An antibody Fv against a bacterial MOSC domain-containing protein

The Fv covers a patch of this MOSC domain-containing protein formed by a highly charged helix, the loop that follows it, and a neighboring stretch of loop and helix. All structures and binding effects here are computed, not measured in experiments.

Target sequence: MASVTHLHLAPLHKAGLTEVTEVLAVEGAGLEGDRYLGTTRNVTVVAKGELDEAADRLGYPIPAGATRRNITVDADRLPRTTGALIHLGEAVLSVWRDCPPCERMYQTVGPGAREALEGRAGIAAQVVKGGLIRVGDPVRFEPDPGDM

Starting design: VH: EVQLQESGPSLVKPSQTLSLTCSVTGDSVTSYARSWIRKFPGNKLEYMGYISFLGGTYYHPSLKSRISITRDTSKNQYYLQLNSVTTEDTATYYCASGVLDVWGAGTTVTVSS VL: DIVLTQSPATLSVTPGDSVSLSCRASQSVSTELHWYQQKSHESPRLLIKYASKLQSGIPSRFSGSGSGTDFTLSINSVETEDFGMYFCQQLYFPSMTFGGGTKLEIK

This is the structural model for those sequences.
């Protein structure tokens, strides 16, 4: 069973990310306390297993905060099919698309990161059921990525 | 499926250069980062450095002046070179892949007159 | 430089006992900590990735826990094949430092 391992928010009026232990997901709006709250398809998720595969190529680890993604889960991979569901504690997200690595992510992770993170840098999603998400909460996929 | 095998001399004299080879089977040497680790008498492990999938290197600062890690894609091998060895470099040397999920069998090197 | 301190240095047990091995880091390493087993005349074997993820093919009697500075490897009901050396390694800092090891031996 996969679980939430890290939560990061980009506060309004601050340049950096803040690591938190819980966050309220707001249906149709995003994560409370994140500067992208109130936009669509604005919640980002990354799989530790995909980061671990990238790290195996790079030779150095990728800390959760270095990806600049909101939610890190310890799954081997994420669904990338639009409309796939990710259950996170009491909340549900619907996948919108793959998040390719960007220049800012490349700068924070390190040398070779753009190539290593291709297809492994997470996804963007929309909150379709609100609720509290905590570090340690169970994660479930619909459909399971392994069935695709 | 991926296998790593160290080879090289078992005895090296002080002040000489230690040269080891890691032969990779089951994938390309460029598929993953490739590392060297050593274990001293007394069971102390030391991470020495790596060569990344793109060919960039990292060396532990205590070794930086003496160490080189290179690879040869046509032979599917990577190499350790450690210059100016002393008896304190006596150890079992391992090659390893990724963030150390696959290890070679190790080769014991003694540095002695 | 970061130091990983493993305790106890030696642990003598009877097969069937349950044990815990400690690894303490001098600075936080988040969850970036691996556990390895090394038996006599063998290479190290990865047991636990990232504090708590059991590596494929490792028996479920092994488990890991902790974050930050304090980490534990647990073996539920030690079997005779479990005796040997156990090492932790941090992956948070580029030095990728190992602990000094715990020897698990038969009483």
């Amino acid at each position: 069973m996969a679980s939430v391992t890290h939560l990061h928010l980009a506060p309004l009026h601050k340049a950096g990310l803040t690591e938190v232990t819980e966050v309220l997901a707001v249906e149709g709006a995003g994560l409370e306390g994140d500067r992208y709250l109130g936009t669509t398809r604005n919640v980002t998720v990354v799989a530790k297993g995909e980061l671990d595969e990238a790290a195996d190529r790079l030779g150095y680890p990728i800390p959760a905060g270095a990806t600049r993604r909101n939610i890190t889960v310890d799954a081997d991979r994420l669904p990338r099919t639009t409309g796939a569901l990710i259950h996170l504690g009491e909340a549900v997200l619907s996948v919108w698309r793959d998040c390719p690595p960007c220049e800012r992510m490349y700068q924070t992770v390190g040398p070779g990161a753009r190539e290593a993170l291709e297809g492994r840098a997470g996804i963007a999603a929309q909150v379709v059921k609100g609720g509290l998400i905590r570090v340690g909460d169970p994660v479930r996929f619909e459909p399971d990525p392994g069935d695709m | 499926e991926v296998q790593l095998q160290e080879s090289g001399p078992s005895l090296v004299k002080p002040s000489q250069t230690l040269s080891l080879t890691c032969s990779v089977t089951g994938d390309s040497v460029t598929s993953y980062a490739r590392s060297w680790i050593r274990k001293f008498p007394g069971n102390k492990l030391e991470y020495m450095g790596y060569i990344s999938f793109l060919g960039g290197t990292y060396y532990h600062p205590s070794l930086k002046s003496r160490i080189s890690i290179t690879r040869d894609t046509s032979k599917n091998q990577y190499y350790l070179q450690l210059n100016s060895v002393t008896t304190e470099d006596t150890a079992t040397y391992y090659c390893a892949s990724g963030v150390l999920d696959v290890w070679g069998a190790g080769t014991t090197v003694t540095v002695s007159s | 430089d970061i130091v990983l301190t493993q305790s106890p240095a030696t642990l003598s047990v009877t097969p069937g006992d349950s044990v815990s091995l400690s690894c303490r880091a001098s600075q936080s390493v988040s969850t970036e900590l691996h556990w390895y087993q090394q038996k006599s005349h063998e290479s190290p074997r990865l047991l636990i990735k990232y504090a708590s993820k059991l590596q494929s093919g490792i028996p479920s009697r092994f488990s890991g826990s902790g974050s930050g500075t304090d980490f534990t490897l647990s073996i539920n009901s030690v079997e005779t094949e479990d005796f040997g050396m156990y090492f932790c390694q941090q992956l948070y800092f580029p030095s990728m430092t190992f602990g000094g090891g715990t020897k698990l031996e038969i009483k």

Numbering runs sequentially along each chain. Binder residues are marked VH or VL, and unmarked residues are the target's. Each candidate is built on, and compared with, the working design, meaning the best so far.

What do VH Tyr32Lys and VH Val99Thr do to the starting design? The calculation favors the pair, which becomes the working design. VH Lys32 lies against Asp56, as the tyrosine did, but lets go of Arg57. VH Thr99 retains valine's contact with Ala55 and backbone hydrogen bond to Asp56, and adds another hydrogen bond to that aspartate. A positive charge and a hydroxyl both plausibly suit this acidic spot.

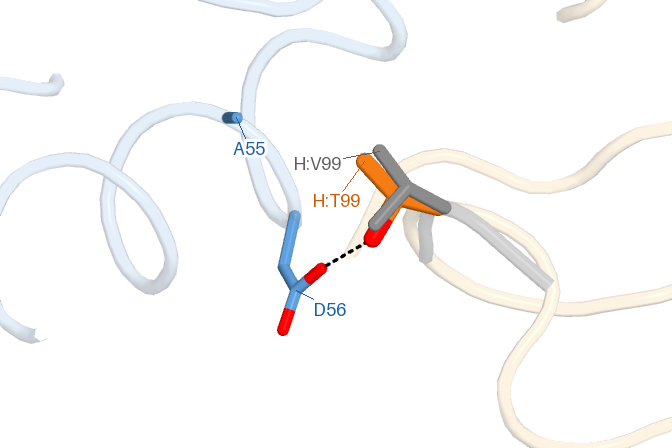
VH Val99Thr beside Ala55 and Asp56, with the old side chain gray, the new one orange and target residues blue. Dashes in these pictures mark polar contacts in a single prediction; the description keeps to bonds found in a majority of the models.

How do VH Gly56Tyr and VH Asp101Lys fare? They are favored, and both are carried forward. VH Asp101 held a negative charge near Asp56, whereas the lysine forms salt bridges with Asp52 and Asp56, probably turning repulsion into attraction. VH Tyr56 reaches Pro111, which glycine did not, and VH Tyr50 gains contact with Tyr60.

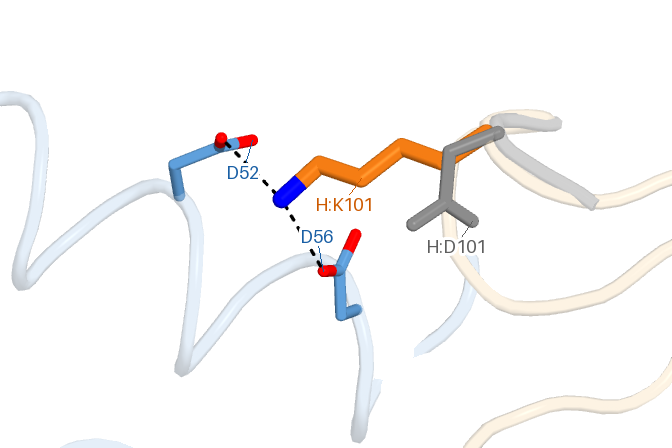
VH Asp101Lys with Asp52 and Asp56.

What about VH Ser31Glu, VH Ser52Met, VH Phe53Val and VL Thr31Ser together? This candidate is strongly disfavored and is dropped. No reliable binding arrangement emerges. In the working design, VH Ser52 rests on Leu58, and VH Phe53 nestles among Arg57, Leu58, Glu115 and Ala116. Enlarging one and shrinking the other may spoil that fit, though the serine and threonine being replaced at the rim could also matter.

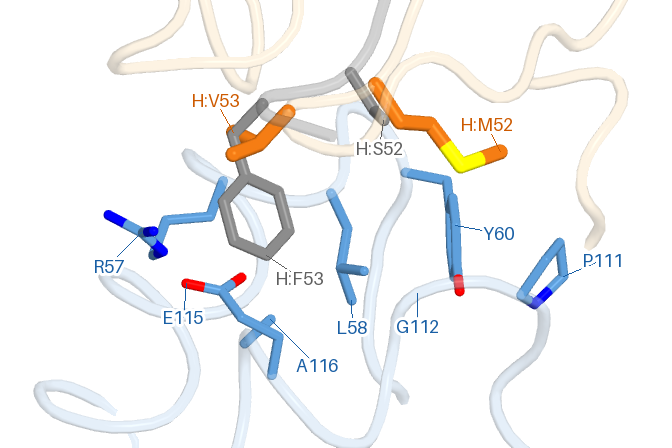
VH Phe53Val and VH Ser52Met near Arg57, Leu58, Glu115 and Ala116.

Does VH Leu100Gln make a difference? The calculation favors it, and it joins the working design. Neither side chain keeps in contact with the target, so the contacts leave this gain unexplained.

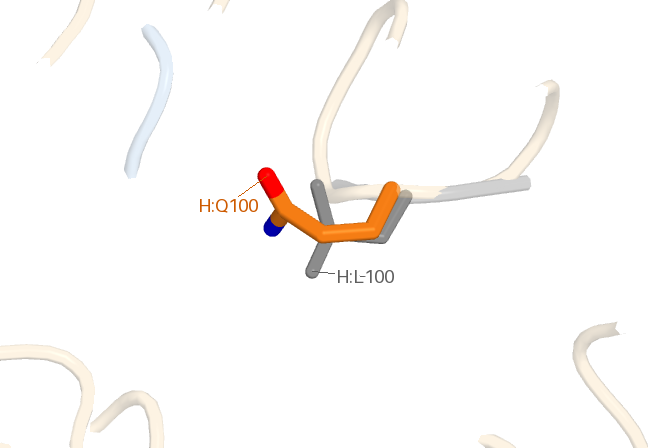
VH Leu100Gln, with no target residue close enough to draw.

What follows from VH Lys32Arg, VH Leu54Ile, VH Gly98Asn and VL Tyr92Thr? The set is heavily disfavored and not kept. VH Arg32 adds a salt bridge to Asp56, but VH Ile54 trades Glu115 for Gly112, and VL Thr92 gives up Pro63. VH Asn98, like glycine, only grazes Asp56. Elsewhere, VH Thr99 leaves Ala55 and VL Glu32 loses its salt bridge to Lys48. The scattered losses may outweigh the new charge pair.

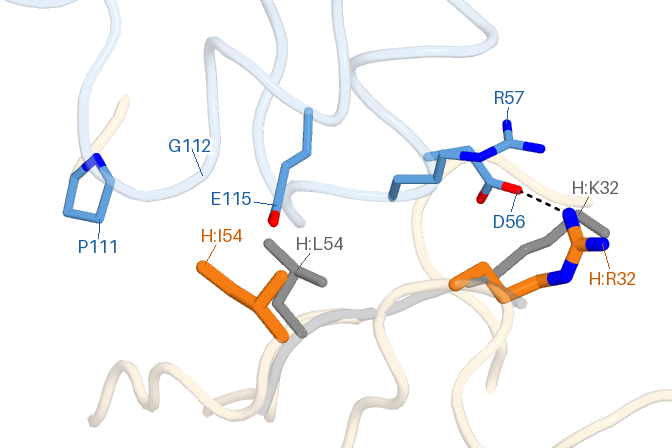
VH Lys32Arg and VH Leu54Ile with Asp56, Gly112 and Glu115.

How does the calculation treat VH Phe53Asn with VH Thr99Ser? It strongly disfavors them, and the working design stands. The complex cannot be modelled with confidence. Asparagine lacks the broad ring that covered Arg57, Glu115 and Ala116, while serine lacks the methyl group of VH Thr99, which met Ala55 and Tyr60. Lost nonpolar surface at either site could be responsible.

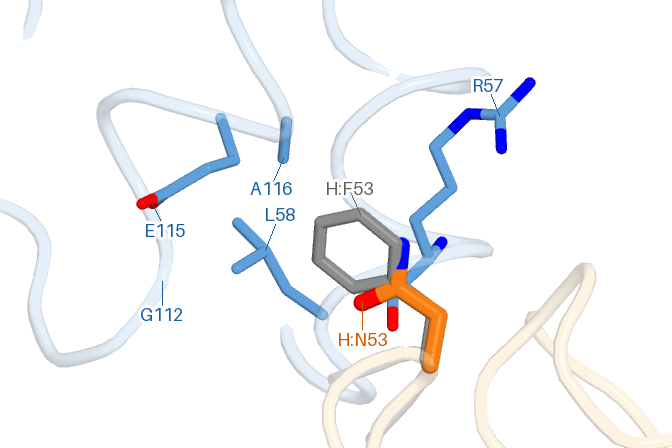
VH Phe53Asn laid onto the earlier design's pose, near Arg57, Glu115 and Ala116.

Where do VH Ala33Arg and VH Tyr56Leu lead? They are disfavored by a wide margin and set aside. VH Ala33 made backbone hydrogen bonds with Asp56 and Arg57. Arginine keeps only the latter, while bonding to the backbone of Leu58 and Gly59. VH Tyr50, VH Ser52 and VH Phe53 all lose interactions with this segment, suggesting crowding. VH Leu56 also fails to hold Pro111.

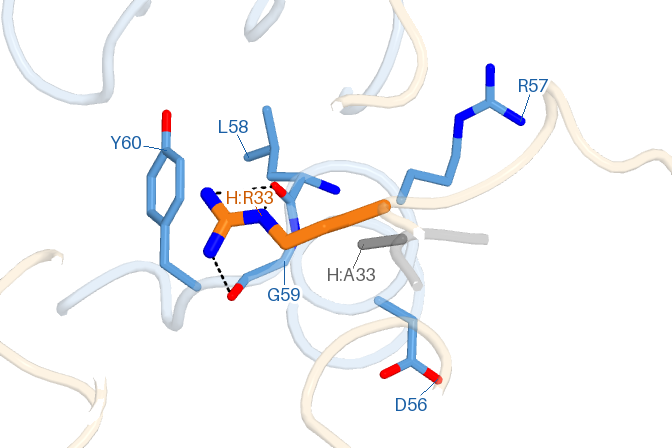
VH Ala33Arg along the stretch from Asp56 to Tyr60.

What is the effect of VH Lys101Gly alone? The calculation disfavors it, so the lysine stays. Glycine gives up the salt bridges to Asp52 and Asp56 and makes no lasting contact. This suggests that a positive side chain contributes here, beyond merely replacing the original aspartate.

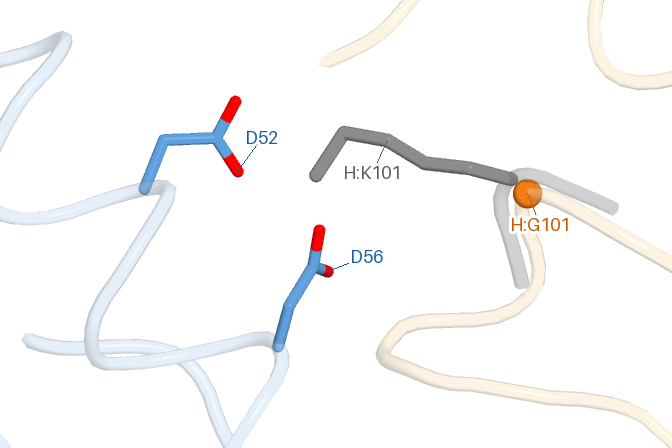
VH Lys101Gly opposite Asp52 and Asp56.

How does a candidate with VH Phe53Tyr, VH Leu54Lys, VH Tyr56Trp and VL Tyr92Asn compare? It is disfavored and goes no further. VH Tyr53 adds hydrogen bonds to the backbone of Gly112 and Ala116, and VH Lys54 forms a salt bridge with Glu115. However, VH Trp56 loses Pro111, VL Asn92 loses Pro63, and the backbone bond between VH Ala33 and Arg57 disappears. The new polar links apparently do not repay these and other lost contacts.

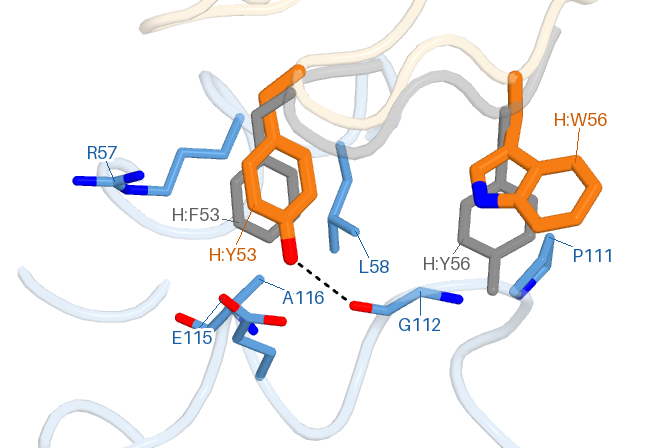
VH Phe53Tyr and VH Tyr56Trp around Arg57, Pro111, Gly112 and Ala116.

What happens with VH Ser31Arg and VH Gly98Arg? The pair is sharply disfavored and left behind. VH Arg31 only brushes Arg57, as serine did. VH Arg98 forms a salt bridge with Asp56 and presses against Ala55, Gly59 and Tyr60, where glycine hardly met the target. Meanwhile, backbone hydrogen bonds from VH Ala33 to Arg57 and VH Thr99 to Asp56 vanish. The added bulk may pry the binder away from the helix.

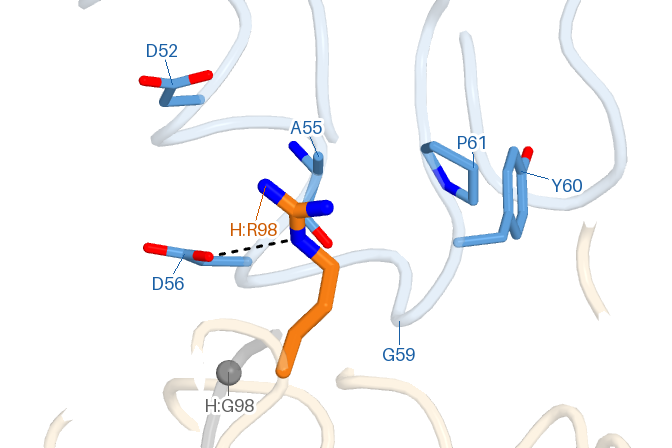
VH Gly98Arg among Ala55, Asp56, Gly59 and Tyr60.

How is VH Tyr50Thr judged? The calculation is about neutral on it, and the tyrosine remains. The ring sat against Gly59, whereas threonine merely skims Leu58 and Gly59. VH Tyr58 and VL Phe93 pick up Tyr60 as VL Met96 releases it, and VL Tyr92 leaves Pro63. These shifts may roughly cancel.

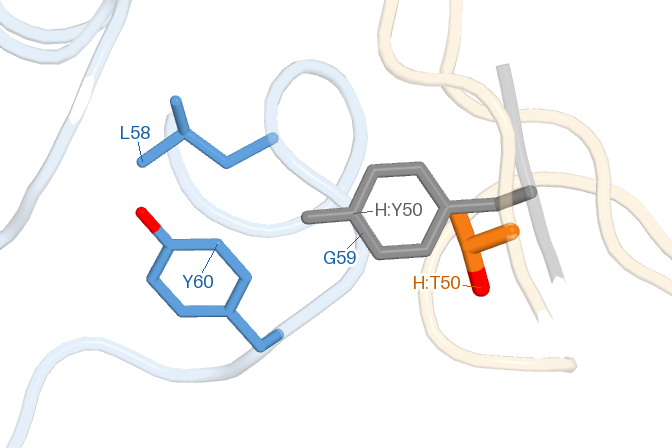
VH Tyr50Thr next to Leu58, Gly59 and Tyr60.

What comes of VL Glu32Phe, VL Pro94Lys, VL Ser95Pro and VL Met96Phe? Favored by the calculation, they all enter the working design. VL Phe32 gives up glutamate's salt bridge to Lys48 but extends its reach from Pro61 to Ile62 and Pro63. VL Lys94 newly meets Tyr60, VL Phe96 takes over methionine's contact there, and VL Pro95, like serine, stays clear of the target. Broader coverage of this nonpolar loop is a likely reason, although no single mutation can be credited.

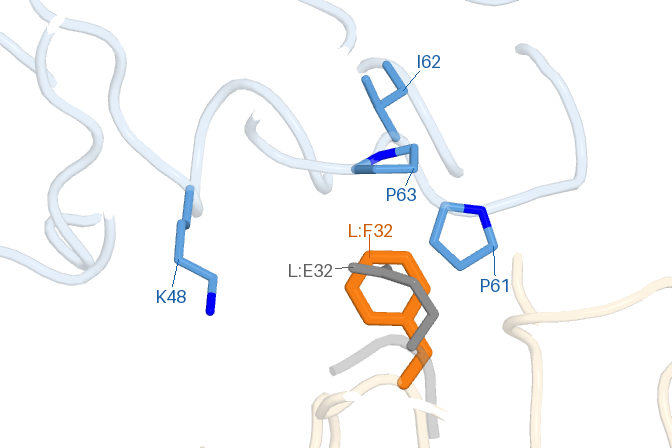
VL Glu32Phe with Lys48, Pro61, Ile62 and Pro63.

How about VH Ala33Leu with VH Tyr50Phe? The calculation strongly disfavors this candidate, so it is discarded. It yields no trustworthy model of the complex. VH Tyr50, which touched Gly59 and Tyr60, loses only a hydroxyl, and it tolerated threonine earlier. Suspicion therefore falls on leucine's bulk where the backbone of VH Ala33 met Asp56 and Arg57, though neither mutation is tested alone.

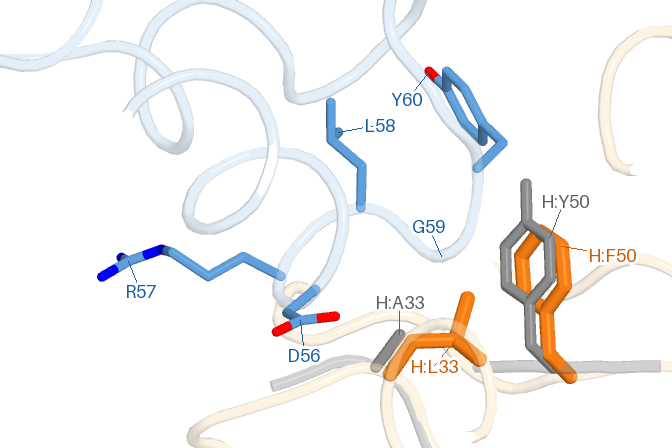
VH Ala33Leu and VH Tyr50Phe beside Asp56, Arg57, Gly59 and Tyr60.

What does the reversion VH Lys32Tyr do? It is disfavored, and lysine is retained. Tyrosine touches more of the target, adding Arg57 and a hydrogen bond to Glu53 while keeping Asp56. Yet VH Lys101 and VL Tyr50 lose their polar links to Asp52, and VL Lys94 leaves Tyr60. Those losses, along with the missing positive charge, may account for the result.

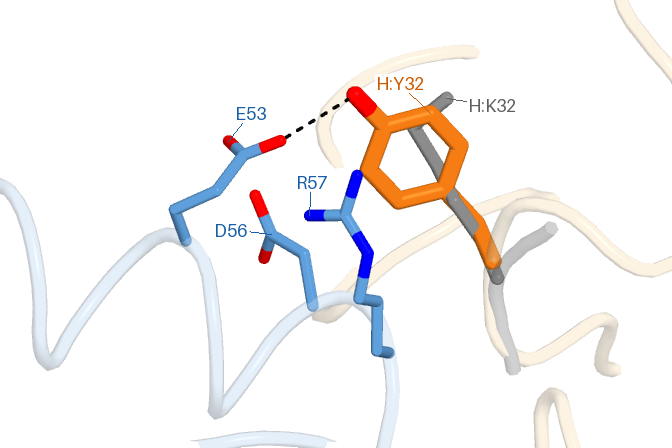
VH Lys32Tyr with Glu53, Asp56 and Arg57.

How do VH Phe53Trp, VH Thr99Ile, VL Tyr50Pro and VL Phe96Leu work out? They are strongly disfavored and not adopted. VH Trp53 preserves phenylalanine's contacts, but VH Ile99, while reaching Gly59, forfeits threonine's extra hydrogen bond to Asp56. VL Pro50 loses contact with Pro61 and the hydrogen bond to Asp52, VL Leu96 releases Tyr60, and VH Lys101 parts from Asp52. A weakened hold on both aspartates and the loop probably contributes.

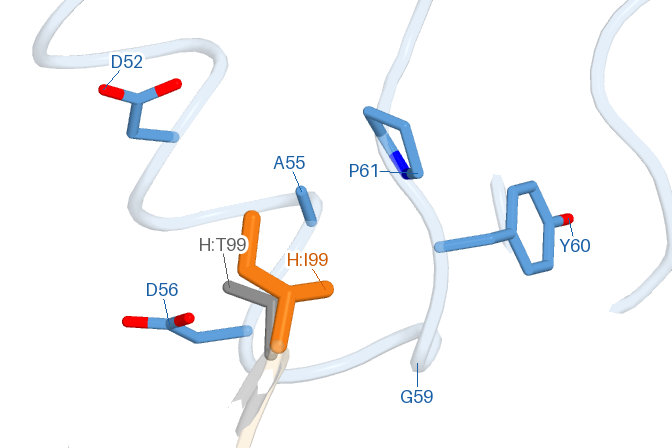
VH Thr99Ile near Ala55, Asp56, Gly59 and Tyr60.

Which design is best overall? It carries VH Tyr32Lys, VH Gly56Tyr, VH Val99Thr, VH Leu100Gln and VH Asp101Lys, plus VL Glu32Phe, VL Pro94Lys, VL Ser95Pro and VL Met96Phe. The calculation favors it greatly over the start and models its interface confidently.

Final design: VH: EVQLQESGPSLVKPSQTLSLTCSVTGDSVTSKARSWIRKFPGNKLEYMGYISFLGYTYYHPSLKSRISITRDTSKNQYYLQLNSVTTEDTATYYCASGTQKVWGAGTTVTVSS VL: DIVLTQSPATLSVTPGDSVSLSCRASQSVSTFLHWYQQKSHESPRLLIKYASKLQSGIPSRFSGSGSGTDFTLSINSVETEDFGMYFCQQLYFKPFTFGGGTKLEIK

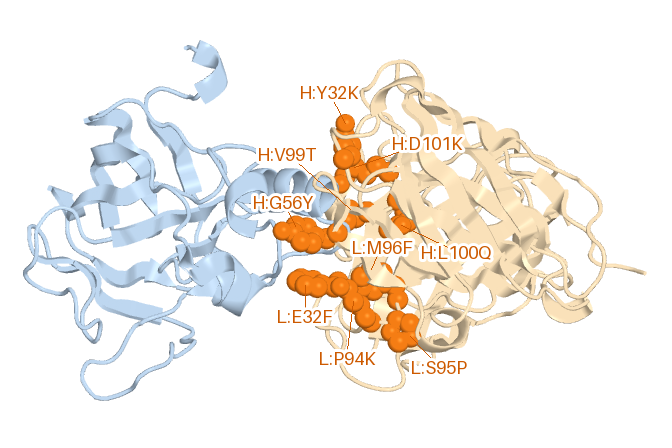
The whole final complex, with the target pale blue, the binder pale orange and side chains that differ from the start as orange spheres.

What does this target want from a binder? Around Asp52 and Asp56, the predictions favor positive charge and hydrogen bond donors: VH Lys32, VH Lys101, VH Thr99 and VL Tyr50. VL Lys49 also pairs with Asp52, and VL Lys53 with Asp76. Along the loop from Tyr60 to Pro63, they favor nonpolar coverage, as from VL Phe32, VL Leu91 and VL Phe96. The best design also keeps VH Phe53 against Arg57, Glu115 and Ala116, and VH Tyr56 on Pro111.

The predictions argue against an acid facing Asp56, a smaller side chain at VH 53, and bulk at VH 33 or VH 98, though these lessons come from combined mutations. Above all, they favor preserving the backbone hydrogen bonds to Asp56 and Arg57, since candidates that lose any of them are disfavored even when they gain a salt bridge.